Student: The target is the transcription termination/antitermination protein NusG from Bacteroidales: MGDMKWYVLRAAGGKEKKAKEYLEKEIERSGLQDQVAQVLVPVKKEIVTKNGKRKAVDKLLFPGYVLIQAELSAKLENIIRNLVPGMSGFLTEKKATTGAQFERIPVPLREEEAQRILGVQDENADNAAETLVNYEIGESVRITDGPFSGFSGVVDEILEDRSKVKVIVVIFGRKTQLELSFTQVTKE

The starting design is a 67-residue minibinder: QNEIEEILREFEEEAGEIIIIGPYRALDILEAALLLLEESGIYSEEEIDEAHDRMISYLEREWERRQ

A model of the two together, with the target as the first chain:
């Protein structure tokens, strides 16, 4: 069954967009269009001031990386590793196989993570309704950003001088304390 | 002893690179490492709690460093 997922490619820093162009050409040349939905170098618009003038520039979200939405195959992996200038392959993880052996396989992003990245790329300057939120010790909060997003906990300490809170959270059955920015949590 | 440090080193190697792009995947890697420690049956709860805290702290530091 063909299964399109998002994967991460390593690319030479500073050459991410050029590497994307070469990869797209090689995908077409090799007849793999059916297996690749898109290749993406995520950027964010930033406003910088130079000589008193405001200027919008594109800033890479992930310098040194390119994203690809594709159905994996040995042919695609070989092309990316060997035939695309500026790319050195997929980001991989160890996965246990039958017989207590491990192999390295390309790491898929979770779908919600990919959608978050796509949403950032499509955003205009939004009205991030970032409110000044006062937290109290003992208050229940939910984590909304970072690796611990989706967990809930209780505020244990407030570090106002750094705009952070310490939250006690149970993660995989074990109690731990996290130090989070005010922007990473919300009141529950 | 040495096995705990090996598990933590492998965790850091795998999770450190992916966390910027896929923090949820980094957490999956942490869960797998924790299960290895728990299912071995040779470590005390205090040792496992310490390893868990170290892996959590590593993810916190890497996330913050890359912001």

Where do they meet?

Tutor: The binder's first helix lies against target Arg10, Tyr65 and Leu91, while its second and third meet the Pro147–Phe148 loop, Phe172 and Arg174. All structures and binding effects here are predicted, not measured. Each trial modifies the reference, the best design so far.

Student: How does E17R alter the way the binder recognises the target?

Tutor: Predicted recognition worsens sharply. In helix 1, binder Glu17 forms a salt bridge with target Arg10, hydrogen-bonds to Tyr65 and rests against Leu91. With arginine, no reliable complex emerges, possibly because it repels Arg10.

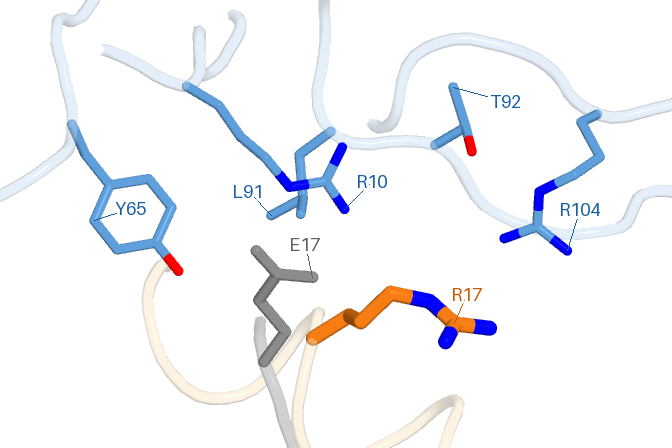
E17R overlaid on the reference pose near target Arg10, Tyr65 and Leu91, with the old side chain gray, the new one orange and target residues blue. Throughout, dashed lines are the polar contacts of just the one model drawn; the discussion ignores those that don't recur across predictions.

Student: What's the effect of Y24F with E31D?

Tutor: Neutral, by prediction, so neither is kept. Both sit in helix 2. Binder Tyr24 touches target Arg110, Glu112 and Ser149, whereas phenylalanine, lacking the hydroxyl, meets Arg116. Binder Asp31 keeps the glutamate's contact with target Phe172.

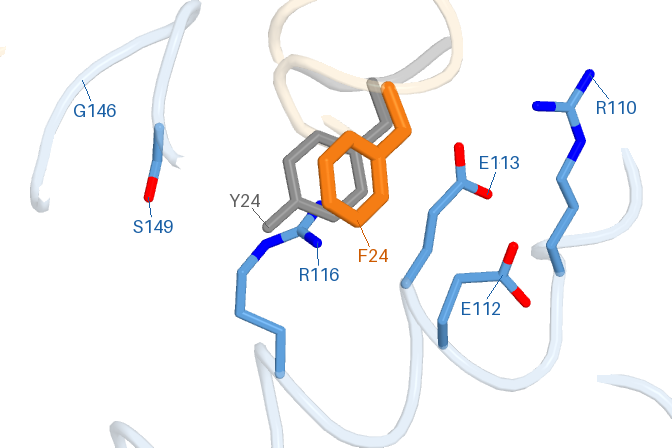
Y24F near target Arg110, Glu112, Arg116 and Ser149.

Student: Do L27M and I56S together tend to improve or spoil binding?

Tutor: They spoil predicted binding badly. Binder Leu27, in helix 2, nestles among target Phe148, Phe151 and Phe172; Ile56, in helix 3, meets Phe148, Ile171 and Thr176. The variant has no dependable placement. Flexible methionine and small, polar serine may fill this greasy patch poorly, but their effects can't be separated.

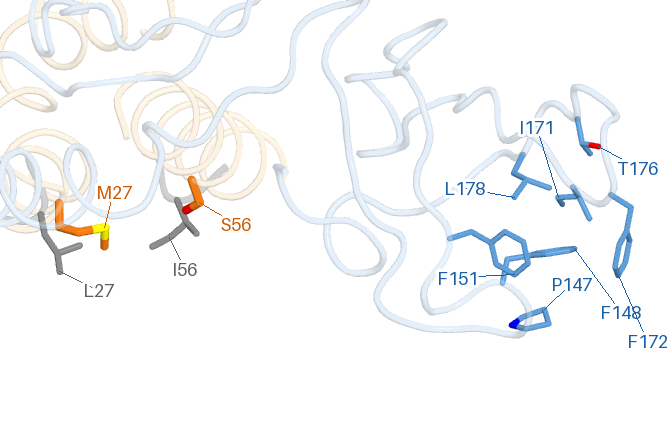
L27M and I56S near target Phe148, Phe151, Ile171, Phe172 and Thr176.

Student: Describe the change in predicted affinity resulting from H52Y.

Tutor: Predicted affinity rises, and this becomes the reference. In helix 3, binder His52 hydrogen-bonds to the backbone of target Ile171 and lies against Arg174 and Thr176. Tyrosine keeps that bond and adds one to Thr176, which plausibly explains the gain. Nearby, binder Leu34 picks up target Phe172.

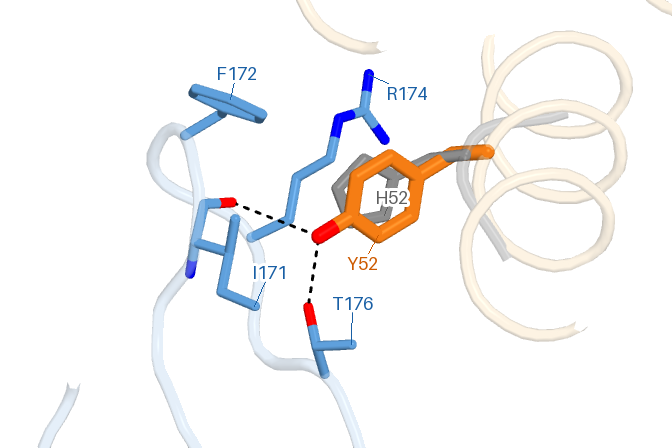
H52Y near target Ile171, Arg174 and Thr176.

Student: Does I48N disrupt association with the target?

Tutor: Yes, predicted association is severely disrupted. Binder Ile48 only grazes target Arg174, so the contacts don't explain why the modelled complex becomes uncertain. Perhaps polar asparagine unsettles helix 3.

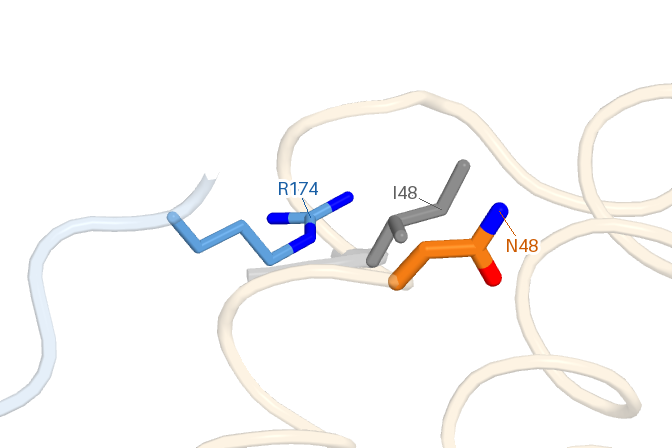
I48N overlaid on the reference pose near target Arg174.

Student: How does E17D alter recognition?

Tutor: Predicted recognition worsens greatly. Binder Asp17 keeps the salt bridge to target Arg10 but loses the hydrogen bond to Tyr65 and the packing against Tyr65 and Leu91. Binder Ile21 also parts from target Phe62 and Tyr65. Aspartate is a carbon shorter, and charge alone appears insufficient.

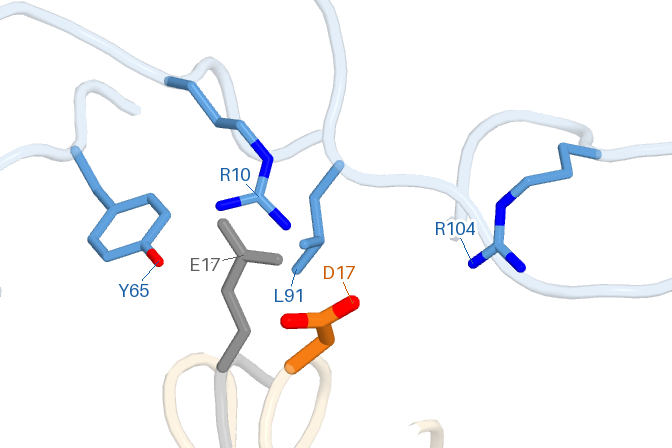
E17D near target Arg10, Tyr65 and Leu91.

Student: What's the effect of I56N?

Tutor: Strongly negative, in the prediction. Binder Ile56 leans on target Phe148 and Thr176; with asparagine, the binder finds no convincing position. A polar amide probably suits that aromatic surface poorly.

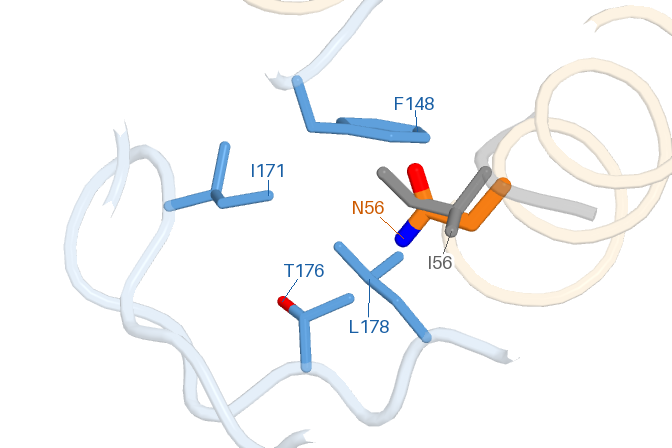
I56N overlaid on the reference pose near target Phe148 and Thr176.

Student: Does E14D with R25P tend to improve or spoil binding?

Tutor: The pair is expected to spoil it badly. Binder Glu14, in helix 1, engages target Lys94 and Arg104. Binder Arg25, in helix 2, touches target Val107 and Pro108, and its backbone hydrogen-bonds to Glu113. The variant's placement is unreliable. Proline lacks a backbone amide hydrogen and aspartate has less reach, so either could contribute.

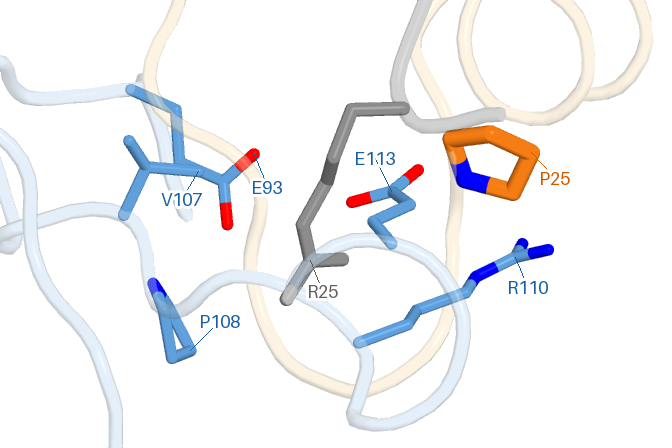
R25P overlaid on the reference pose near target Val107, Pro108 and Glu113.

Student: Describe the change in affinity from I21P.

Tutor: Predicted affinity falls steeply. Binder Ile21 ends helix 1 in a hydrophobic hollow of target Val8, Phe62, Tyr65 and Leu109. Proline yields no trustworthy complex, perhaps because it underfills the hollow and strains the helix.

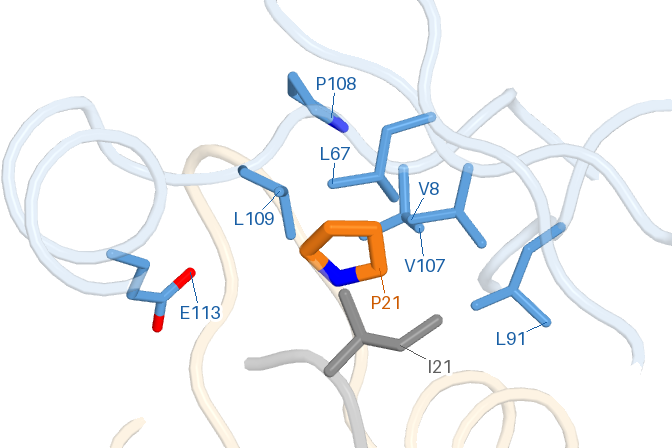
I21P overlaid on the reference pose near target Val8, Leu91 and Leu109.

Student: Does L59I disrupt association?

Tutor: No, predicted association is about the same, and the reference stands. In helix 3, binder Leu59 touches target Phe148; isoleucine does too, and adds Pro147. Either hydrophobic shape seems acceptable.

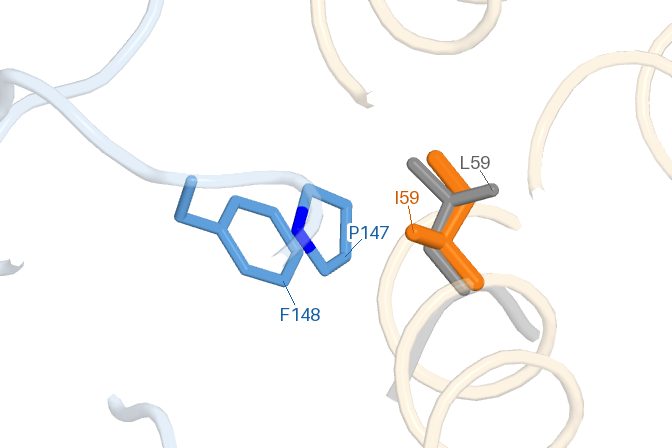
L59I near target Pro147 and Phe148.

Student: How do E17I and I56M together alter recognition?

Tutor: Computed recognition is far poorer, with no credible docking. Binder Ile17 cannot reproduce glutamate's polar bonds to target Arg10 and Tyr65, and Met56 may fit Phe148 less well than isoleucine. Neither can be blamed individually.

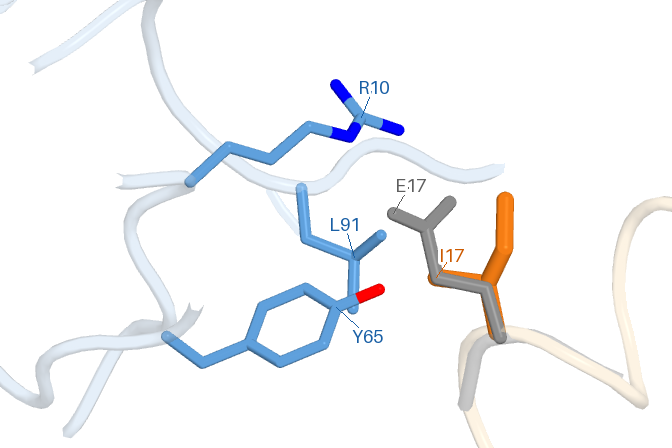
E17I overlaid on the reference pose near target Arg10, Tyr65 and Leu91.

Student: What's the effect of L30F?

Tutor: Heavily negative, as modelled. Binder Leu30, in helix 2, sits against target Phe172. Phenylalanine leaves the arrangement uncertain; its rigid ring may crowd the interface or the binder's own core.

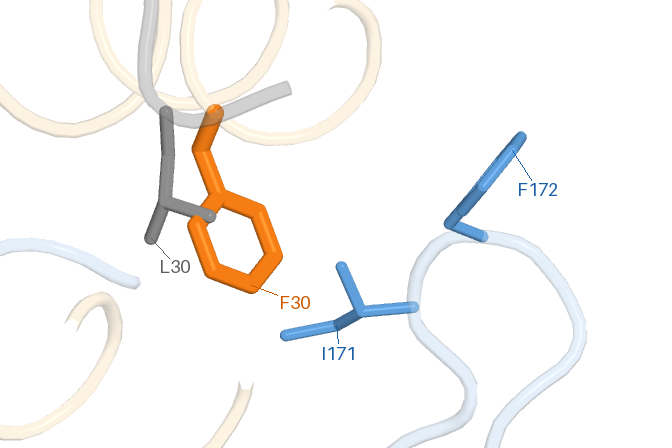
L30F near target Ile171 and Phe172.

Student: Does Y24H tend to improve or spoil binding?

Tutor: It improves predicted binding and joins Tyr52 in the reference. Like tyrosine, binder His24 touches target Arg110, Glu113 and Ser149, but it trades Glu112 for Pro147 and gains a hydrogen bond to the Ser149 backbone. The smaller polar ring may be placed to make a bond that tyrosine and phenylalanine don't.

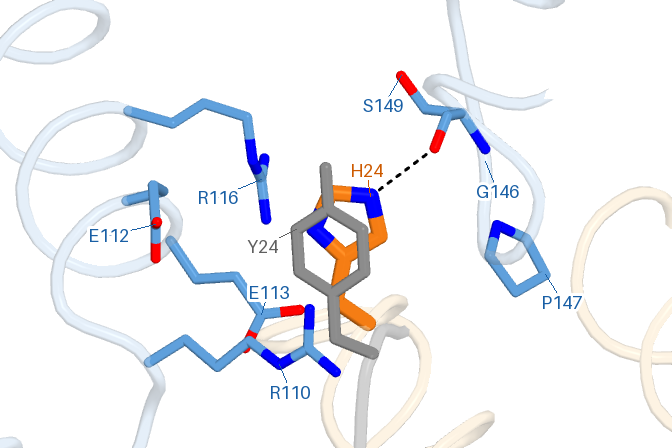
Y24H near target Arg110, Glu113, Pro147 and Ser149.

Student: Describe the change in affinity from E17S with R25Y.

Tutor: Predicted affinity holds roughly steady, so neither is carried forward. Binder Ser17 loses the salt bridge to target Arg10, with only a backbone hydrogen bond to Tyr65. Binder Tyr25 extends arginine's contacts with target Val107 and Pro108 to Leu109 and Arg110, and gains a hydrogen bond to the Arg110 backbone. That may compensate, or serine may simply be tolerated. Either way, Glu17 isn't indispensable.

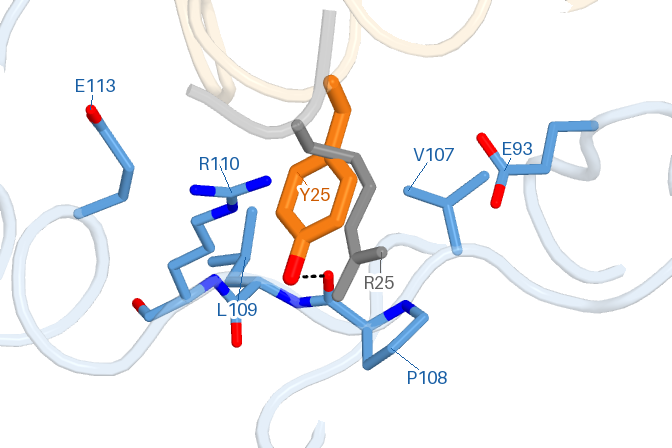
R25Y near target Val107, Pro108, Leu109 and Arg110.

Student: Does G22I with E31K disrupt association?

Tutor: No, predicted association is promoted, and both enter the reference. Binder Gly22, in the loop between helices 1 and 2, scarcely reaches the target, whereas isoleucine settles against its Leu109 and Glu113. Binder Lys31 retains the contact with target Phe172 despite the reversed charge. The added packing may help, but neither substitution is isolated.

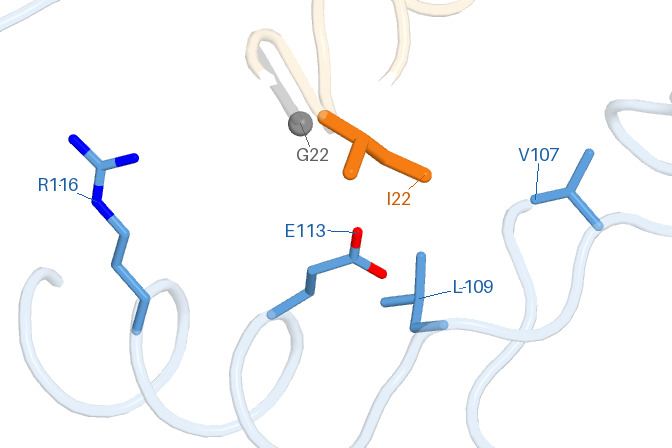
G22I near target Leu109, Glu113 and Arg116.

Student: Which design is best overall?

Tutor: The one carrying G22I, Y24H, E31K and H52Y, predicted to bind far better than the start: QNEIEEILREFEEEAGEIIIIIPHRALDILKAALLLLEESGIYSEEEIDEAYDRMISYLEREWERRQ

Its modelled interface is confident, though His24's earlier contacts no longer appear.

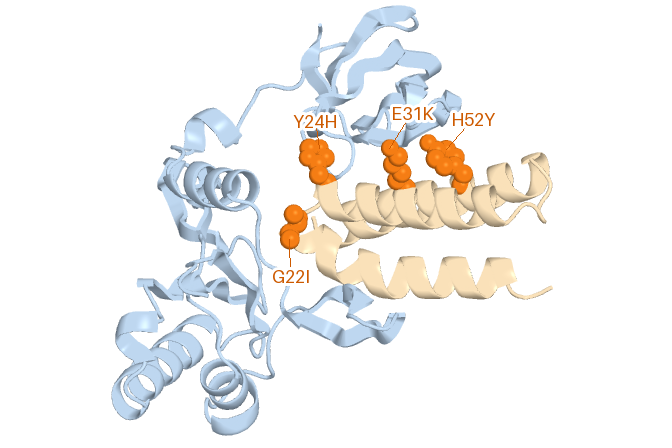
The final complex, with the target pale blue, the binder pale orange and the substituted side chains as orange spheres.

Student: What does this target want from a binder?

Tutor: The predictions favor aliphatic side chains on its hydrophobic patches: binder Ile21 against target Val8, Phe62 and Tyr65, and Leu27, Leu30 and Ile56 around Phe148 and Phe172. Leucine or isoleucine serves at binder position 59. They also favor hydrogen-bonding rings, Tyr52 by target Ile171 and Thr176 and histidine at 24, and the pairing of Ile22 with Lys31.

Binder Glu17 suits target Arg10 and Tyr65, though serine passes alongside Tyr25. Binder Glu38 and Asp49 pair with target Arg174, but go untested.

The predictions disfavor arginine or aspartate at binder position 17, proline at 21, phenylalanine at 30, and asparagine at 48 or 56. Proline at 25 and serine or methionine at 56 are suspect, but appear only alongside other substitutions.